# A helical minibinder against a putative gamma-glutamylcyclotransferase

A tyrosine on one of the target's helices lay at the heart of this site, with loops on either side. The target was a putative gamma-glutamylcyclotransferase from Bacteroidota, and an 82-residue minibinder met it through its third helix, where every change below was made. All structures and outcomes here were predicted by computation, and none was tested in the laboratory.

Target sequence: MHYLFSYGTLQDPEIQEQLFGRKMKAEPDVLLGYELSSQKAYGQYPQITKSQNADAKIEGVALELSEEELERADNYEGPEYTRISVRLKSGKPAWAYVAK

Starting binder: SLLNILRTMRKILDILKARNATLEVMEIFSETLKEAFEGVMDGLEEEGASEDVLKEAKRLYDNTKIDAVLYYYSTLLALEQQ

Computed backbone of the complex, before any changes:
């Protein structure tokens, strides 16, 4: 059982249905200490970077995934992103994808 | 042009999806797409291609890869529900 913090296209119920076979219950949450990069991954996808501004935050959702579902998310995000371990504002330990 | 290789891979994906390609065929396609992308990026860098051209190649690759992954797992899930 894992939490994944999603700030991008994995929030889309159509994508969730295709990857996981279900639409996920999205729990609103916040990733503190990160900000949206001015540069998008491949010129079109949002990415986040650690911010020197202590007030920076990213709003998104926490998705509860099985180990298998997390592997599918890794394949979907591909080599352009890597997972890091974070703690969300809610206190949930979670994964977040950041651009390489 | 090297970018045309990636555009051709996109056309191939569209054909494979329309023909209900199997998971095995899609695994081969995905490996081939990765190899094609690596070769295109190497060639563009050797030519001294601009950042805009490199970004376009990455965009073409990533859009094709995302659609291939989505087709793959939706097909896998449909088979598992039988």
């Amino acid at each position: 059982m894992h939490y994944l913090f999603s700030y991008g296209t994995l929030q889309d119920p159509e994508i969730q249905e295709q990857l996981f076979g279900r639409k996920m219950k999205a729990e609103p949450d916040v990733l503190l200490g990160y900000e949206l990069s001015s540069q998008k991954a491949y010129g079109q996808y949002p990415q986040i970077t650690k911010s020197q501004n202590a007030d920076a935050k990213i709003e998104g959702v926490a998705l509860e995934l099985s180990e298998e579902e997390l592997e599918r998310a890794d394949n979907y995000e591909g080599p352009e992103y890597t997972r890091i371990s974070v703690r969300l504002k809610s206190g949930k330990p979670a994964w977040a994808y950041v651009a390489k | 042009s090297l970018l045309n290789i990636l555009r051709t891979m996109r056309k191939i994906l569209d054909i494979l999806k329309a023909r209900n390609a199997t998971l095995e065929v899609m695994e081969i396609f995905s490996e081939t797409l990765k190899e094609a992308f690596e070769g295109v990026m190497d060639g563009l860098e050797e030519e001294g291609a601009s950042e805009d051209v490199l970004k376009e190649a990455k965009r073409l690759y990533d859009n094709t890869k995302i659609d291939a992954v989505l087709y793959y797992y939706s097909t896998l899930l449909a088979l598992e529900q039988q």

Each step was made on the current lead, the best design up to that point, and compared with it.

## Around the target's Tyr76

The first step combined Lys58Glu with Val69Thr, and predicted affinity was lower. The binder's Lys58 had rested against the target's Tyr42, and its Val69 against the central tyrosine, Tyr76; the variant could not be placed reliably. Either the reversed charge or a hydroxyl in place of a methyl beside an aromatic ring may have been responsible.

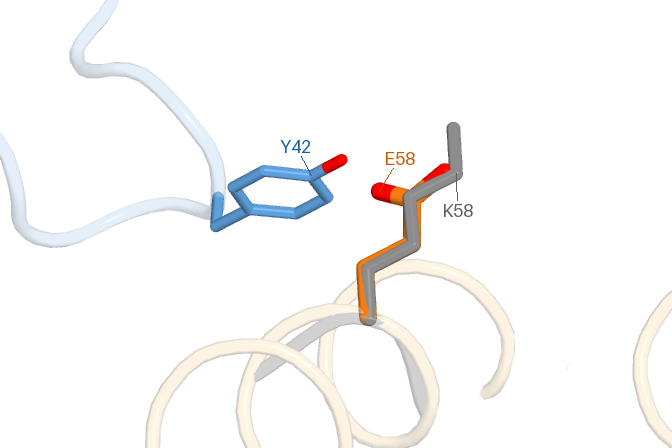
Lys58Glu near the target's Tyr42, overlaid on the earlier pose, with the old side chain gray, the new one orange and the target residue blue. Each close-up shows one of several predicted models, with close polar atoms joined by dashes; the discussion ignores those that don't recur across predictions.

Lys65Met was predicted to impair binding. The binder's lysine had donated a hydrogen bond to the backbone of the target's Tyr76 and formed a salt bridge with the target's Glu80. Methionine has similar reach but can do neither, which may explain why no dependable binding arrangement emerged.

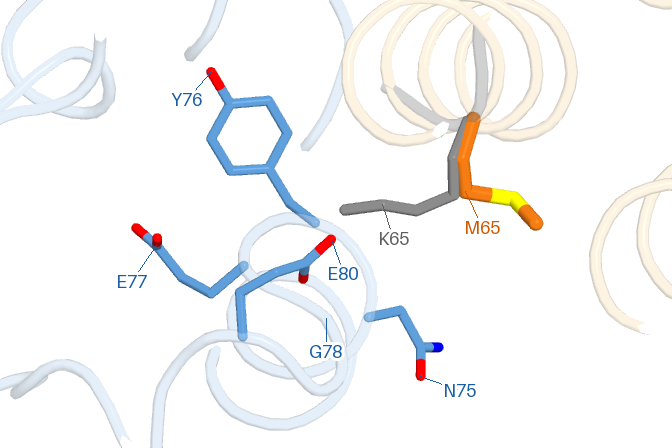
Lys65Met overlaid on the earlier pose, beside the target's Asn75 to Gly78 and Glu80.

## The end of the binder's third helix

With Glu80Pro, the modelled interface deteriorated. The binder's own Glu80 had sat near the target's Glu68, so removing its charge could have eased a repulsion. However, proline lacks the backbone hydrogen that helps hold a helix together, and the variant's position on the target became uncertain.

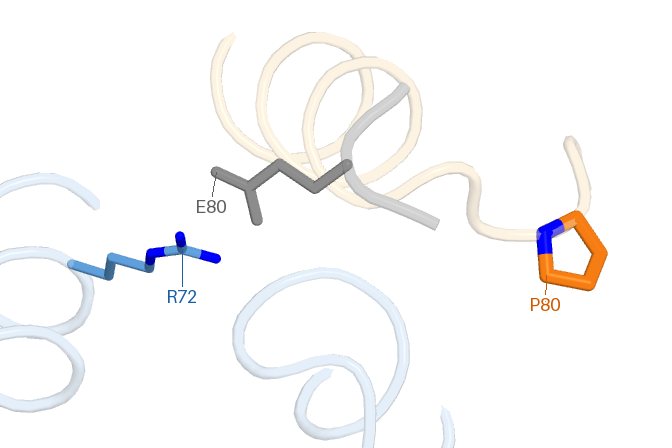
Glu80Pro superimposed on the earlier pose, with the target's Arg72.

Glu80Thr reduced predicted binding as well, again leaving no clear placement. Proline's peculiar backbone therefore could not account for both results. Both replacements favor helices less than glutamate does, a possible shared cause, but the contacts offered no explanation.

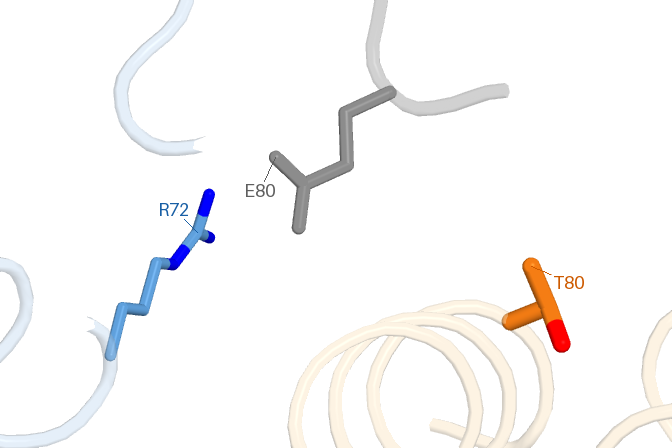
Glu80Thr superimposed on the earlier pose, near the target's Arg72.

## From the target's Tyr42 to its Phe20 loop

Leu70Ile and Leu76Ser together were predicted to be damaging. The binder's Leu70 had nestled among the target's Gln18, Leu19 and Tyr76, whereas its Leu76 only grazed the target's Arg72. The variant gave no trustworthy complex. Isoleucine branches closer to the backbone and may have fitted poorly, though the small, polar serine could also have been at fault.

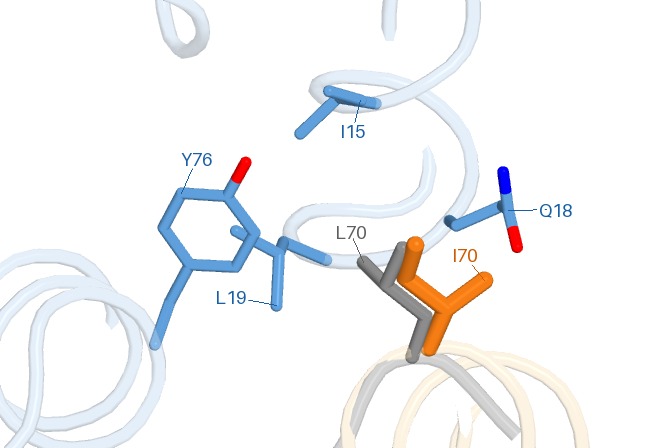
Leu70Ile laid onto the earlier pose, among the target's Ile15, Gln18, Leu19 and Tyr76.

Pairing Lys58Val with Tyr61His lowered predicted affinity. Beforehand, the binder's lysine had lain along the target's Tyr42 and its tyrosine had brushed the target's Glu80; afterwards, the binding geometry was unresolved. Both replacements were shorter, so lost reach was plausible, but their effects could not be separated.

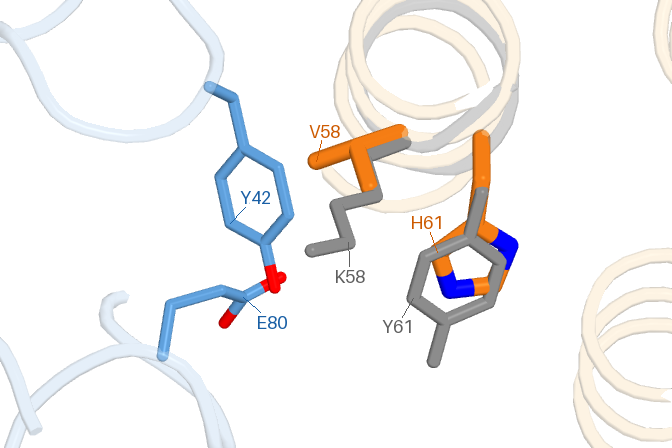
Lys58Val and Tyr61His laid onto the earlier pose, with the target's Tyr42 and Glu80.

The next step, Tyr61Glu with Leu77Phe, was predicted to impair binding. The binder's Leu77 had fitted against the target's Phe20 and Gly21, where an aromatic ring might be too bulky, while the new glutamate might repel the target's Glu80. Without a credible model of the complex, both ideas remained guesses. The starting design was still the current lead.

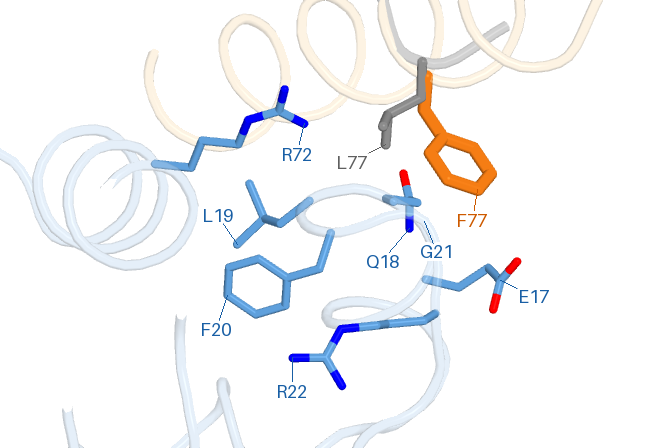
Leu77Phe overlaid on the earlier pose, beside the target's Glu17 to Arg22 and Arg72.

Leu77Ile improved predicted binding and gave a new current lead. The binder's isoleucine met the same target residues as leucine had, Phe20 and Gly21, so the contacts alone did not explain the gain. Because the two side chains are isomers, a better match of shape to this loop was a reasonable inference.

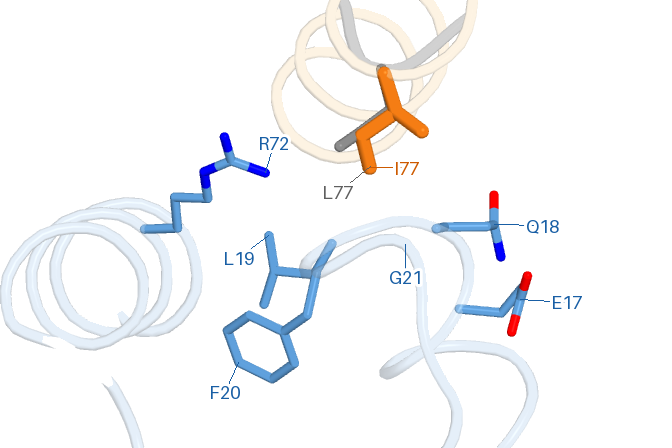
Leu77Ile beside the target's Glu17 to Gly21 and Arg72.

## The target's helix from Arg72 to Glu77

When Tyr61Glu was combined with Tyr73Glu, predicted affinity was lower, and neither was kept. The binder's Tyr73 had leaned on the target's Leu19 and Arg72 and hydrogen-bonded to its Asn75. Glutamate retained that bond and formed a salt bridge with Arg72, but lost Leu19. The binder also sat differently, with the faint contact at its position 61 moving from the target's Pro79 to Tyr45. A charge pair may have been a poor exchange for aromatic packing, although Tyr61Glu could have contributed.

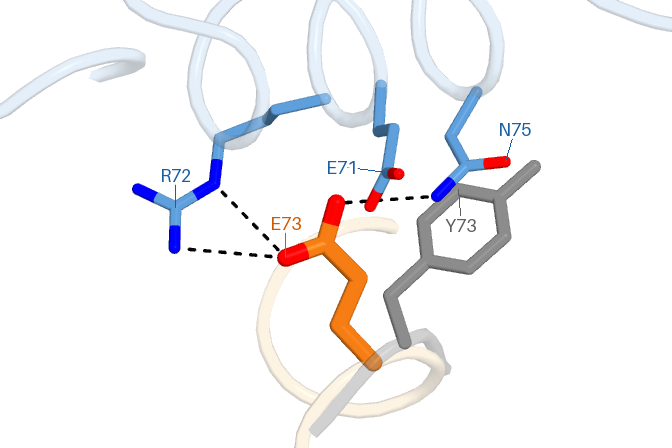
Tyr73Glu with the target's Glu71, Arg72 and Asn75, the old binder laid onto the new pose.

Lys58Tyr with Ile66Arg was predicted to be advantageous, and both entered the current lead. The binder's Tyr58 kept contact with the target's Tyr42 and also reached its Glu80. At binder position 66, isoleucine had touched the target's Tyr45 and Tyr76; arginine lay along Tyr76 and Glu77, forming a salt bridge with the latter. A hydrogen bond from the binder's Asn63 to the target's Gln44 was lost. Arginine's hydrocarbon stem and charged tip seemed suited to a ring beside an acid, but this step could not divide the credit.

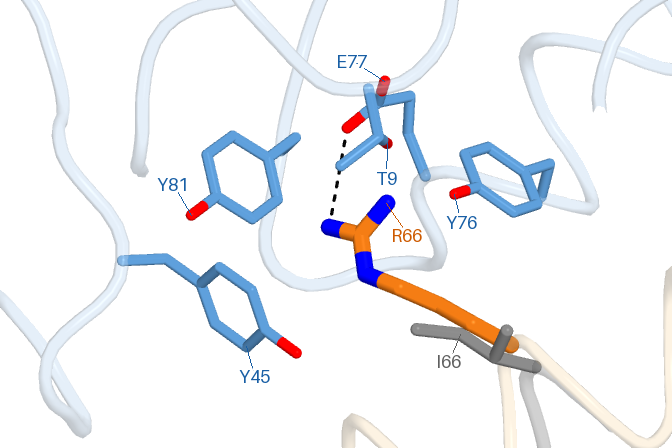
Ile66Arg among the target's Thr9, Tyr45, Tyr76, Glu77 and Tyr81.

## The target's loop from Tyr42 to Tyr45

Lys55Leu left predicted binding essentially unchanged and was not carried forward. The binder's lysine had touched the target's Gly43, whereas leucine found no consistent partner. The binder also lost contacts from Arg59 to the target's Gln44, and from Asp62 and Asn63 to the target's Tyr45, suggesting that these particular interactions contributed little.

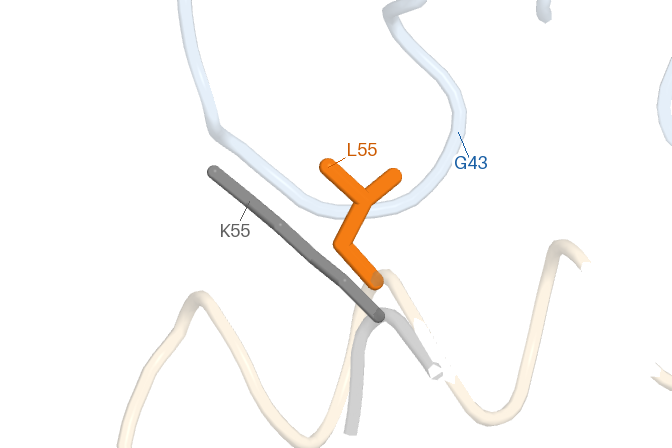
Lys55Leu near the target's Gly43.

Tyr58Arg was predicted to be tolerated, without a clear gain, so tyrosine stayed. Arginine gave up the ring's contact with the target's Tyr42 and only skimmed its Glu80. Elsewhere, the binder's Asp62 reached that Tyr42 and its Asn63 bonded to the target's Gln44, while its Lys65 lost a hydrogen bond to the target's Glu77 backbone. These gains and losses may have balanced.

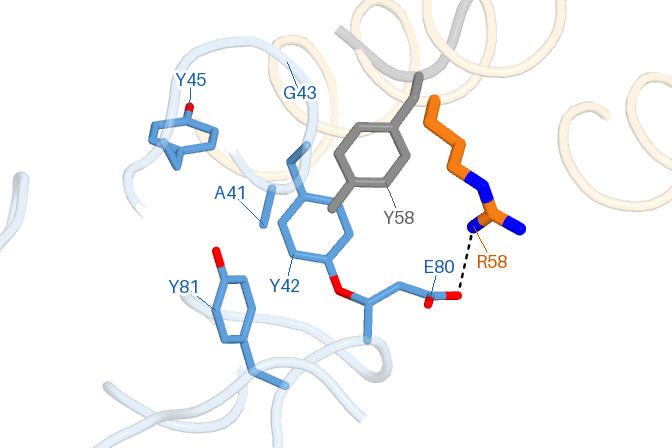
Tyr58Arg with target residues including Tyr42, Tyr45, Glu80 and Tyr81.

## The target's backbone at Asn75 to Glu77, and its surroundings

Predicted affinity was higher with Lys65Arg, which joined the current lead. The binder's lysine had hydrogen-bonded to the target's backbone at Tyr76 and Glu77. Arginine extended this network to Asn75, and the binder's neighboring Arg66 gained a bond to the Glu77 backbone. The end of a helix exposes carbonyl oxygens, and arginine's broad guanidinium group probably spanned them better than lysine's compact amine. Methionine, tried earlier, had offered no side-chain donor at all.

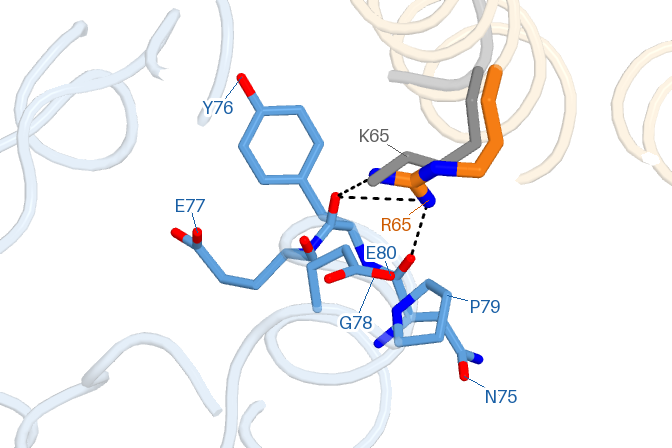
Lys65Arg beside the target's stretch from Asn75 to Glu80.

Arg65His together with Ser74Leu made the modelled interface deteriorate sharply, and both were dropped. Histidine touched the target's Gly78 but retained only the backbone bond to Asn75, and the binder's Arg66 lost its bond to the target's Glu77 backbone. The binder's Leu74 preserved a backbone-to-backbone hydrogen bond with the target's Gln18 but lost serine's close fit against that residue. Histidine's shorter reach was a plausible cause, though leucine's share remained unknown.

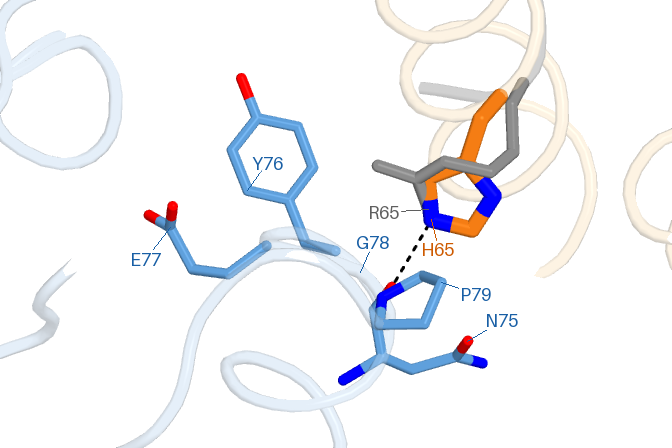
Arg65His beside the target's stretch from Asn75 to Pro79.

After Tyr58Ala, predicted binding was about the same, and the current lead stood. Alanine scarcely reached the target's Tyr42 and no longer met its Glu80, while the binder's Asp62 replaced its Lys55 against Tyr42. Since both arginine and alanine could stand in for tyrosine, the ring appeared dispensable. That pointed toward Ile66Arg as the likelier source of the earlier paired gain, although it was never tried alone.

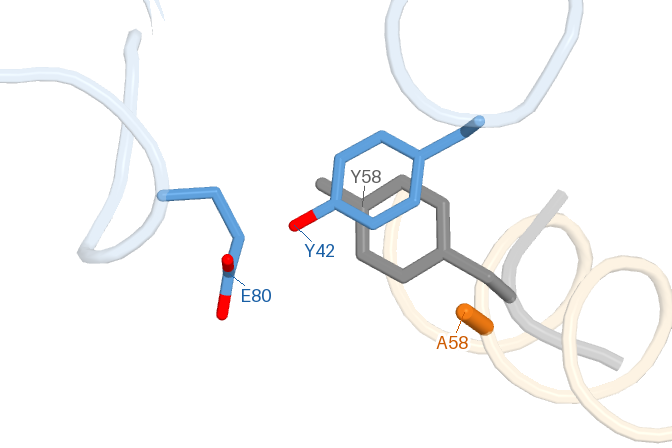
Tyr58Ala with the target's Tyr42 and Glu80.

Val69Tyr was predicted to be damaging, so valine remained. It had sat against the target's Asn75 and Tyr76; tyrosine kept those contacts, reached the target's Leu19 and hydrogen-bonded to Asn75. Meanwhile, the binder's Tyr73 lost its own bond to Asn75. The larger ring may have crowded a well-placed neighbor, offsetting whatever its added contacts offered.

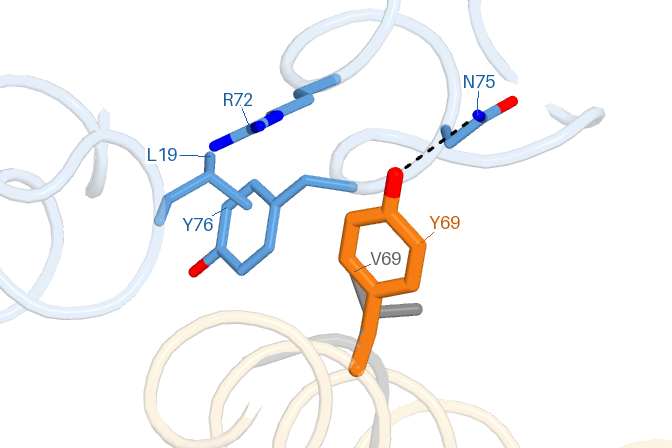
Val69Tyr among the target's Leu19, Arg72, Asn75 and Tyr76.

## The whole interface

The best design of the series carried Lys58Tyr, Lys65Arg, Ile66Arg and Leu77Ile. Its predicted binding was greatly improved over the start, and its interface was modelled with confidence.

Final binder: SLLNILRTMRKILDILKARNATLEVMEIFSETLKEAFEGVMDGLEEEGASEDVLKEAYRLYDNTRRDAVLYYYSTLIALEQQ

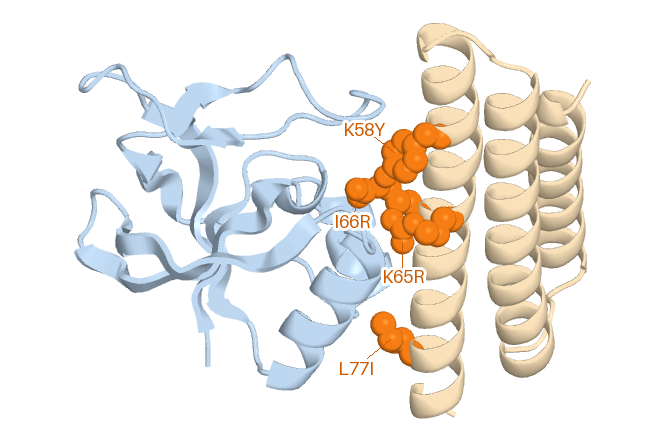
The final complex, with the target pale blue, the binder pale orange and the side chains that differ from the start shown as orange spheres.

The predictions favored a binder helix with arginine at position 65, bonding to the target's backbone from Asn75 to Glu77, and probably arginine at 66, lying along the target's Tyr76 and pairing with its Glu77. Isoleucine was preferred at binder position 77, against the target's Phe20 and Gly21. Between these points, the best binder kept a compact Val69, a hydrophobic Leu70, an aromatic Tyr73 and a small Ser74, although the last three were altered only in paired changes. Binder positions 55 and 58 appeared more forgiving in the later designs.

The predictions disfavored methionine at binder position 65, a bulky ring at 69, and proline or threonine at 80. Paired changes also cautioned, less directly, against histidine at 65, glutamate at 61 or 73, leucine at 74 and phenylalanine at 77.